# Exploring a minibinder interface by substitution

The target is a plasmid pRiA4b Orf3-like domain-containing protein from Bacteroidota.

Target sequence: MLLQLKIQIEGISKPPVWRKVLVPDHFTFERLHQVIQAAFGWSDSHCYAFSPAGYGSVPQIGVPDEGGWMDTEILDSSKIKISKILTTKGMTFSYVYDFGDDWVHSLQLEDVTDEKAIRATLVSGKGACPPEDCGGVWGYDNLVDAVNNTYHPEHDDMRNWMGMDEGETWDKSSFDLHKAQKEVAAV

Starting binder sequence: SRLRELRELSSLPENRARERRLMLAIFRLMNAFVRFLAIRDAGDEENLEAAKRLLEERLAEAEEAAAKVVYPYPGKRGAYERKFEAVREVLAAS

Modelled complex:
């Protein structure tokens, strides 16, 4: 079976930031995490968790710690196939990347097709992915305002932090589909 | 510049290890927070005091871990501080 997933960052609009992927149902949640990272262009440098509705919901699916996540059972994402959980067209799930920045994503299972594949594919997407470590939705709003407004007190510092070239602006609508498709296919 | 220095310091292996410990503490804190809210809203008085004490413990642990981290950007620190403030406000009202 092949799963069509729409993955959208919550709390961002104008434009919304989302990716639509086709994922073989034999993938683990760990491999789905890698697909999501590639689709958005993040560096897999932070913790993550899948769950029905975010923090506090059960089950939590992620990377177990040796010291144990004692007050919440966490299922090992490397040992659970997505087909065990993502079963019914129209169902939703949640993915949080970076427990500090709280990049919360809705995952919507849009379709399940009787097709076989060994690789995931990126079908479409919208919106620029926020940079790593920018401070979540709030920090991203400040970053965009600072780098694009010459009168912002942090304008030069934030552009330098971002490594932006002279004259470059941050375009919230910028999305290189071809580049993202290559990254997803390599997962 | 100050931001460049923060980026360099935050990337050091020792600081990455501190940040990972903070991430785990935050995960535990946020789960305890949501569970406390659910117990409170359900009127589950039998479990309320234990849930509150756990939340207080997780908050203290997360704040202690956060104090040891060099952040790559002030907005990153702000994201953690907003979480702590939200938890503190709920605890003060309880």
């Amino acid at each position: 079976m092949l799963l069509q997933l729409k993955i959208q960052i919550e709390g961002i609009s104008k434009p919304p930031v989302w990716r639509k992927v086709l994922v073989p149902d034999h993938f683990t949640f760990e491999r789905l995490h890698q697909v999501i990272q590639a689709a958005f262009g993040w560096s897999d440098s932070h913790c993550y968790a899948f769950s029905p509705a975010g923090y506090g919901s059960v089950p939590q699916i992620g990377v177990p710690d040796e010291g144990g996540w004692m007050d919440t059972e966490i299922l090992d994402s490397s040992k659970i196939k997505i087909s065990k959980i993502l079963t019914t067209k129209g169902m939703t799930f949640s993915y949080v990347y970076d427990f500090g920045d709280d990049w919360v994503h809705s995952l919507q299972l849009e379709d399940v097709t009787d097709e076989k594949a060994i690789r995931a594919t990126l079908v479409s997407g919208k919106g620029a992915c926020p940079p790593e470590d920018c401070g979540g939705v709030w920090g991203y709003d400040n970053l965009v305002d600072a780098v694009n407004n010459t009168y912002h007190p942090e304008h030069d510092d934030m552009r330098n932090w971002m490594g932006m070239d002279e004259g470059e602006t941050w375009d919230k609508s910028s999305f290189d589909l071809h580049k993202a498709q290559k990254e997803v296919a390599a997962v | 510049s100050r931001l460049r220095e923060l980026r360099e310091l935050s990337s050091l292996p020792e600081n990455r290890a501190r940040e990972r410990r903070l991430m785990l503490a935050i995960f535990r804190l946020m789960n305890a927070f949501v569970r406390f809210l659910a117990i409170r809203d359900a009127g589950d008085e039998e479990n309320l005091e234990a849930a509150k004490r756990l939340l207080e413990e997780r908050l203290a642990e997360a704040e202690e871990a956060a104090a040891k981290v060099v952040y790559p950007y002030p907005g990153k620190r702000g994201a953690y501080e907003r979480k702590f403030e939200a938890v503190r406000e709920v605890l003060a009202a309880s």

Every structure and every effect on binding described here comes from a computer prediction rather than a measurement.

## 1. Arg20→His

Q: What does Arg20→His, in the binder's helix 2, do to the starting design?

A: Predicted affinity stays about the same, so the starting design remains the incumbent, the best so far. Arginine only grazes target Cys47, and histidine grazes Cys47 and Asp65. Neither seems engaged enough to matter.

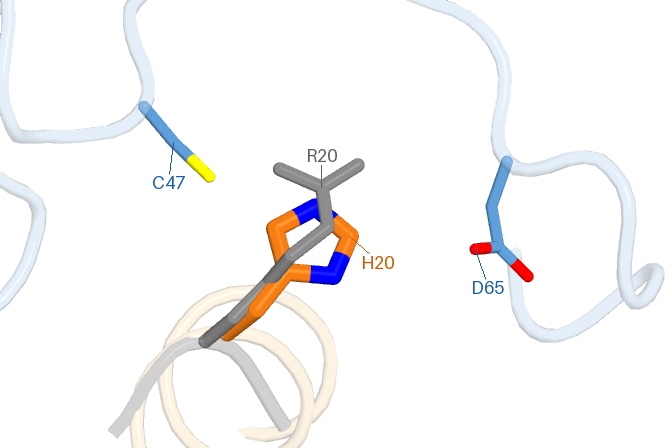
Arg20→His near target Cys47 and Asp65, with the old side chain in gray, the new one in orange and target residues in blue. Each close-up shows one of several predicted models, with close polar atoms joined by dashes; the text follows the consensus of the predictions, so the two can differ.

## 2. Lys83→Leu

Q: How does the binder respond to Lys83→Leu in helix 4?

A: The modelled interaction gets much weaker, and the variant is discarded. Lysine forms a salt bridge with target Asp102, rests against Gly100 and hydrogen-bonds to its backbone. Leucine has no charged or hydrogen-bonding tip and makes no lasting contact. Binder Arg82 also loses its hydrogen bond to the backbone of target Gly135, suggesting that Lys83 helps anchor this stretch of helix.

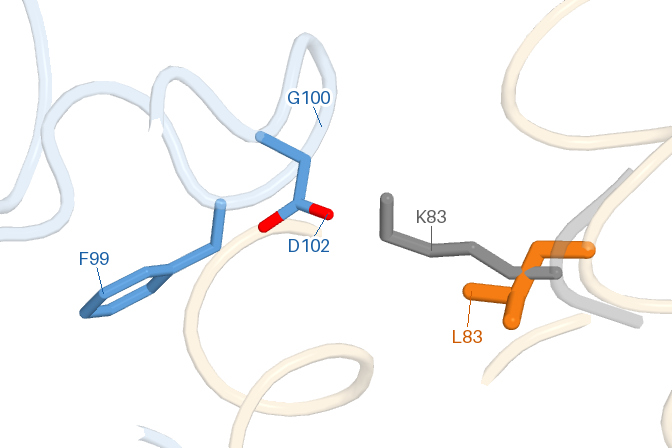
Lys83→Leu beside target Phe99, Gly100 and Asp102.

## 3. Arg58→Glu

Q: What follows when Arg58→Glu reverses a charge in the binder's helix 3?

A: The substitution is predicted to be harmless, but brings no gain and is not kept. The salt bridge to target Asp71 disappears, and glutamate finds no steady partner. That bridge apparently contributes little.

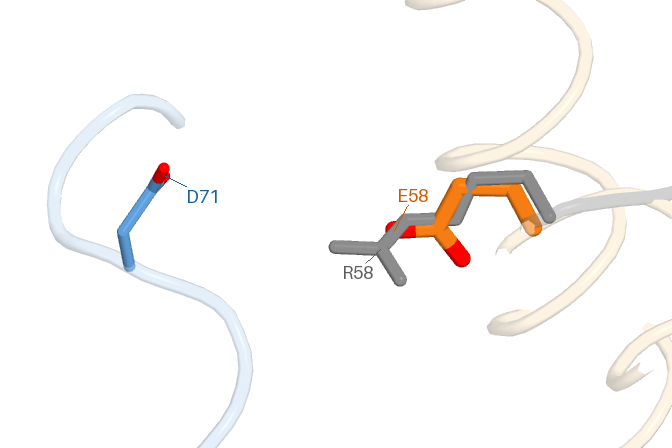
Arg58→Glu with target Asp71.

## 4. Met23→Glu

Q: Met23→Glu exchanges a hydrophobic side chain for an acidic one in the binder's helix 2. What is the effect?

A: Predicted affinity is higher, and this variant becomes the incumbent. Methionine lies against target His46, Cys47 and Phe99. Glutamate preserves that packing while adding hydrogen bonds to His46 and to the backbone of Cys47 and Phe99. A carboxylate is a good acceptor for backbone NH groups, and these bonds probably outweigh any repulsion from nearby target Asp98.

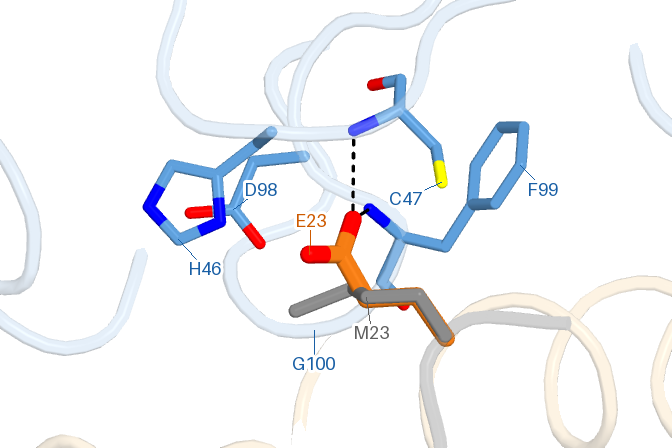
Met23→Glu among target His46, Cys47, Asp98, Phe99 and Gly100.

## 5. Ile39→Ala

Q: With Glu23 in place, what comes of Ile39→Ala, farther along helix 2?

A: The modelled interaction is essentially unchanged, and Ile39 stays. Neither side chain has a stable contact with the target. The bridge from binder Arg58 to target Asp71 is lost, again at no evident cost.

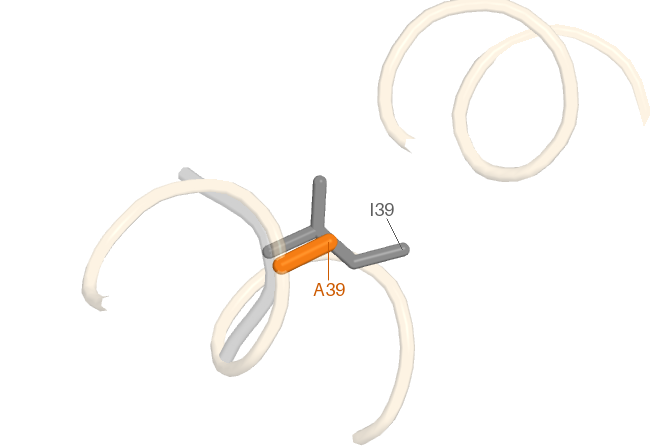
Ile39→Ala, with no target residue near enough to draw.

## 6. Arg28→Phe

Q: How does an aromatic ring fare when Arg28→Phe places it in the binder's helix 2?

A: Predicted affinity hardly moves, and the incumbent stands. In the incumbent, Arg28 hydrogen-bonds to the backbone of target Trp69, leans on Trp69 and Met70, and pairs with Asp71. Phenylalanine instead lies against target Met70, Asp71 and Glu73, while binder Leu24 loses contact with Trp69. The new packing may offset the losses, or this patch may count for little.

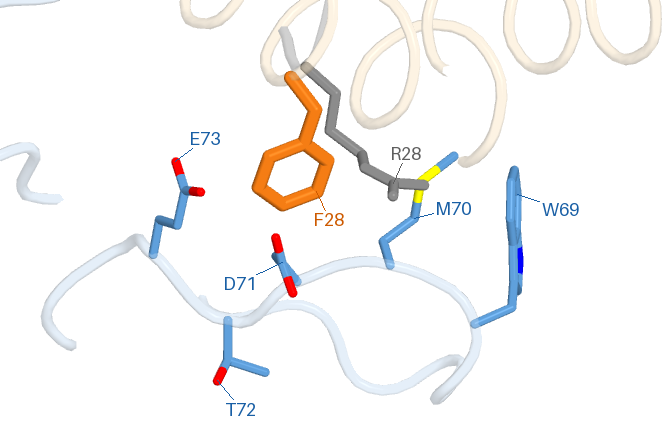
Arg28→Phe along the target loop from Trp69 to Glu73.

## 7. Phe27→Tyr

Q: What happens when Phe27→Tyr adds a hydroxyl to a ring in the binder's helix 2?

A: It is predicted neither to stabilize nor to destabilize the complex, so Phe27 stays. Both rings nestle against target Tyr55, Gln60, Met70 and Phe99. Tyrosine gains a hydrogen bond to Gln60 but gives up contact with Ile74, plausibly an even trade.

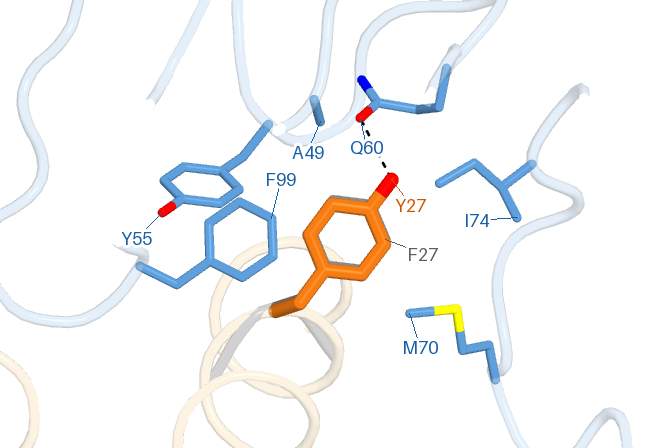
Phe27→Tyr among target Tyr55, Gln60, Met70, Ile74 and Phe99.

## 8. Arg28→Lys

Q: Arg28→Lys keeps the positive charge at this helix 2 position but changes its shape. What results?

A: The predicted effect is neutral, and the variant is set aside. Lysine only brushes target Trp69 and Asp71, without arginine's hydrogen bond, salt bridge or packing. Together with the phenylalanine variant, this suggests that the contacts of Arg28 are dispensable.

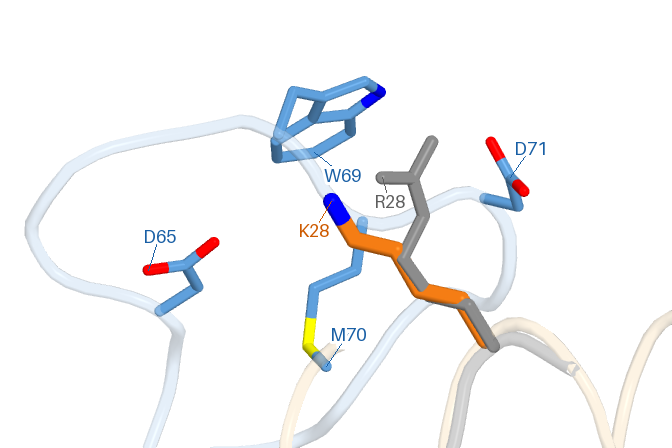
Arg28→Lys near target Asp65, Trp69, Met70 and Asp71.

## 9. Leu54→Ala

Q: What does trimming a side chain with Leu54→Ala do in the binder's helix 3?

A: The modelled interaction is about as strong as before, and Leu54 is retained. Leucine makes only glancing contact with target Asp71 and alanine has no steady contact, so there is probably little to lose.

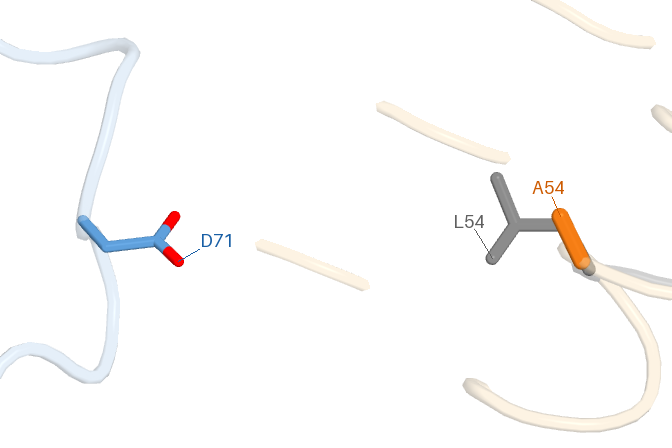
Leu54→Ala with target Asp71.

## 10. Phe27→His

Q: How does the smaller, more polar ring of Phe27→His compare in helix 2?

A: Predicted affinity is similar, leaving the incumbent in place. Histidine keeps the packing against target Tyr55, Gln60, Ile74 and Phe99, loses Met70, and hydrogen-bonds to Gln60. Elsewhere, binder Arg28 and Asn31 settle against target Asp71 and Gly56 respectively, while binder Leu24 parts from target Trp69. The site seems to accept rings of differing polarity.

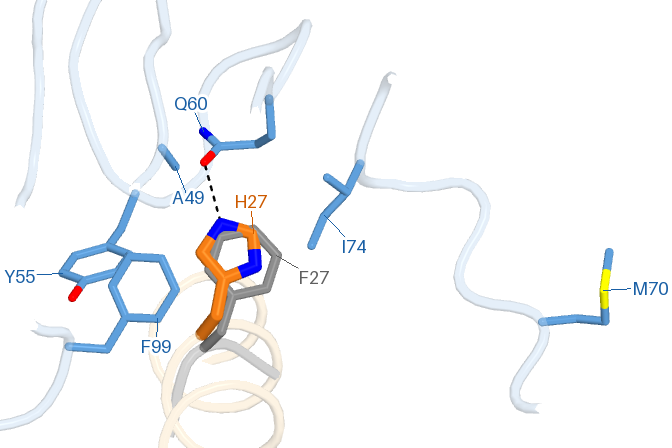
Phe27→His among target Tyr55, Gln60, Met70, Ile74 and Phe99.

## 11. Gly75→Lys

Q: What is the effect of Gly75→Lys, which adds a long, charged side chain to the binder's helix 4?

A: There is no appreciable change in predicted affinity, and Gly75 stays. Glycine just reaches target Gly135, whereas lysine lies against Trp138, Gly139 and Asn142. The contacts alone do not explain why the extra packing brings no benefit.

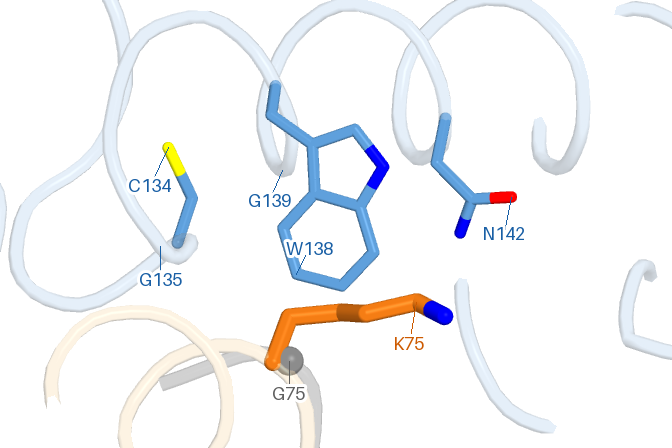
Gly75→Lys near target Gly135, Trp138, Gly139 and Asn142.

## 12. Gly75→Gln

Q: What about an uncharged amide at the same position, Gly75→Gln?

A: The modelled interaction holds level, and the substitution is not adopted. Glutamine rests against target Gly139 in place of glycine's faint contact with Gly135, apparently to little effect.

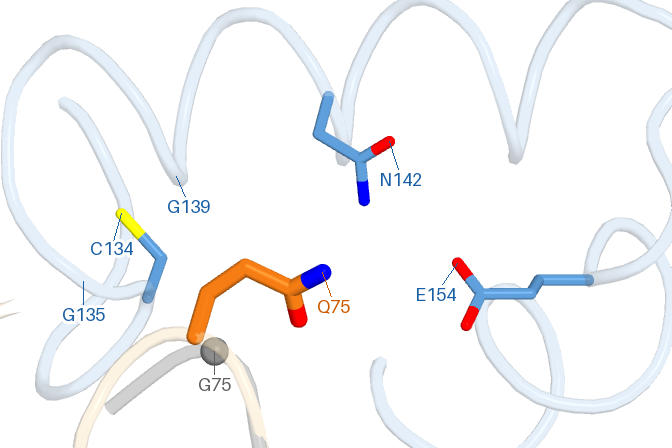
Gly75→Gln near target Gly135, Gly139, Asn142 and Glu154.

## 13. Gly75→Ser

Q: How does a small polar side chain fare there, with Gly75→Ser?

A: Serine is predicted to be harmless but no help, so glycine remains. It touches target Trp138, while binder Leu24 loses its packing against target Trp69. Position 75 appears indifferent to the side chains tried.

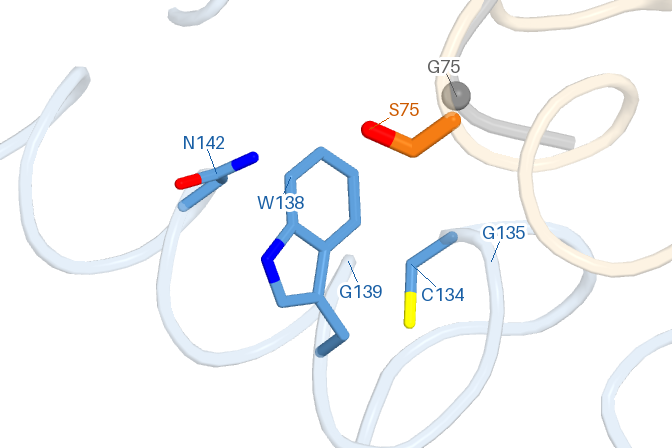
Gly75→Ser near target Gly135, Trp138 and Gly139.

## 14. Lys76→Arg

Q: What does Lys76→Arg, an exchange of basic residues in the binder's helix 4, bring?

A: Predicted affinity is much the same, and Lys76 stays. Both residues form salt bridges with target Asp98, Asp101 and Asp133. Arginine adds a hydrogen bond to target His46. Meanwhile, binder Leu3 loses contact with target Trp161, and binder Glu19 is no longer close to the like-charged Asp133. The shared positive charge may be what matters in this acidic cluster.

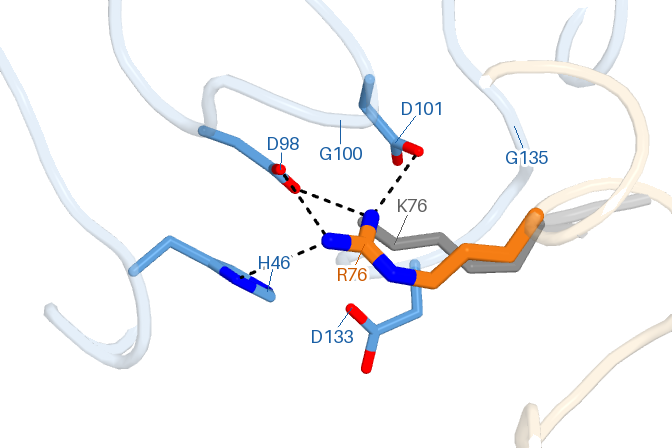
Lys76→Arg beside target His46, Asp98, Asp101 and Asp133.

## 15. Arg58→Asn

Q: What happens when Arg58→Asn puts a shorter, neutral side chain in the binder's helix 3?

A: The complex is predicted to be about as stable, and the incumbent is unchanged. Asparagine loses the salt bridge to target Asp71 without replacing it, and binder Leu24 and Arg28 stop packing against target Trp69. As with glutamate here, the result suggests that the grip on this part of the target loop matters little.

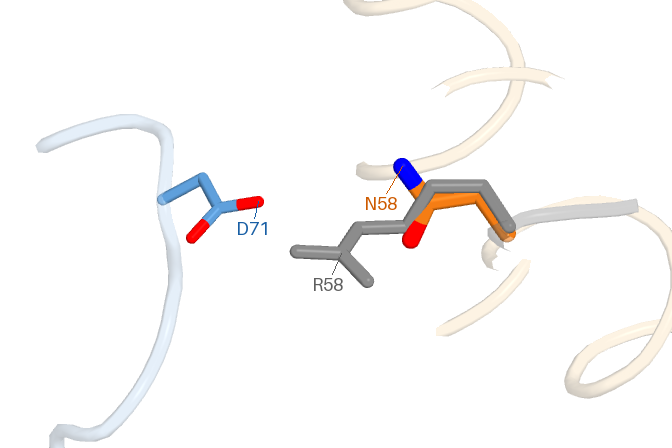
Arg58→Asn with target Asp71.

## 16. Tyr73→Ser

Q: Tyr73→Ser replaces a large ring with a small polar group in the binder loop before helix 4. What follows?

A: The modelled interaction gets stronger, making this variant the incumbent. Tyrosine lies against target Cys134, Met158 and Trp161. Serine keeps only Trp161 among these, but hydrogen-bonds to the backbone of target Asp133. Binder Ser1 also comes into contact with target Asn160. The smaller residue may let the loop seat better, with the new bond holding it there.

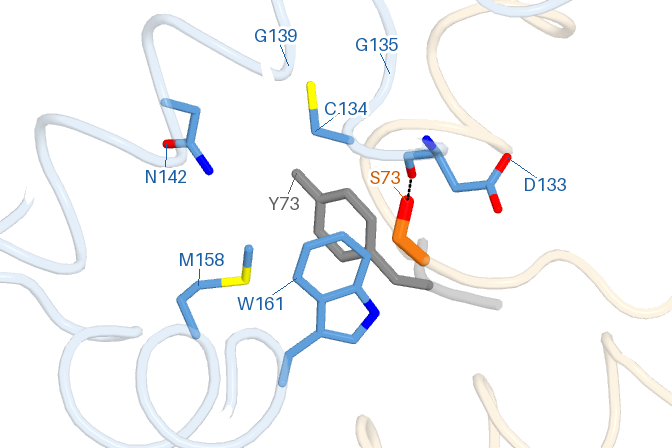
Tyr73→Ser near target Asp133, Cys134, Met158 and Trp161.

## The resulting design

The best design overall carries Met23→Glu and Tyr73→Ser, and its predicted affinity is much higher than that of the starting binder. Its interface is modelled with confidence.

Final binder sequence: SRLRELRELSSLPENRARERRLELAIFRLMNAFVRFLAIRDAGDEENLEAAKRLLEERLAEAEEAAAKVVYPSPGKRGAYERKFEAVREVLAAS

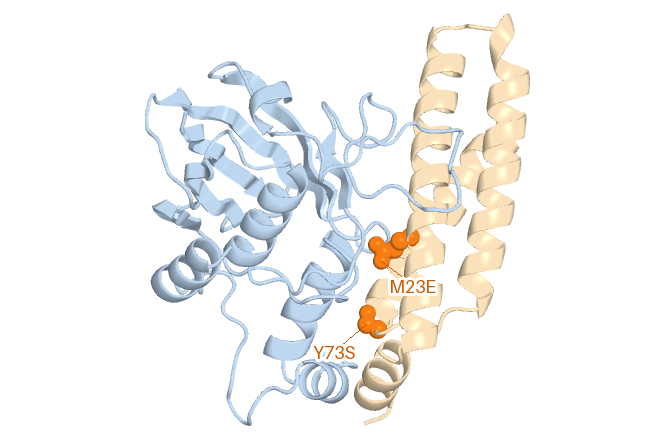
The whole final complex, with the target in pale blue, the binder in pale orange and the substituted side chains, Glu23 and Ser73, as orange spheres.

## What this target wants from a binder

The predictions favor polar side chains that hydrogen-bond to the backbone of particular target loops. Binder Glu23 reaches target Cys47 and Phe99, binder Ser73 reaches Asp133, and binder Lys83 reaches Gly100 while pairing with Asp102. At each position, the more hydrophobic alternative has lower predicted affinity, and leucine at 83 is the clearest thing to avoid.

The modelled interface also places a positive charge at binder position 76, lysine or arginine, against target Asp98, Asp101 and Asp133. A ring at position 27, whether phenylalanine, tyrosine or histidine, sits against target Tyr55 and Phe99. No variant removes that charge or ring, so their importance is inferred from contacts. The same holds for the hydrophobic packing of binder Leu3, Ile26, Met30 and Val34.

The substitutions tried at binder positions 20, 28, 39, 54, 58 and 75 leave predicted affinity about level, even when they add packing or remove a salt bridge. The predictions favor well-placed polar groups at positions 23, 73 and 83 over simply touching more of the target.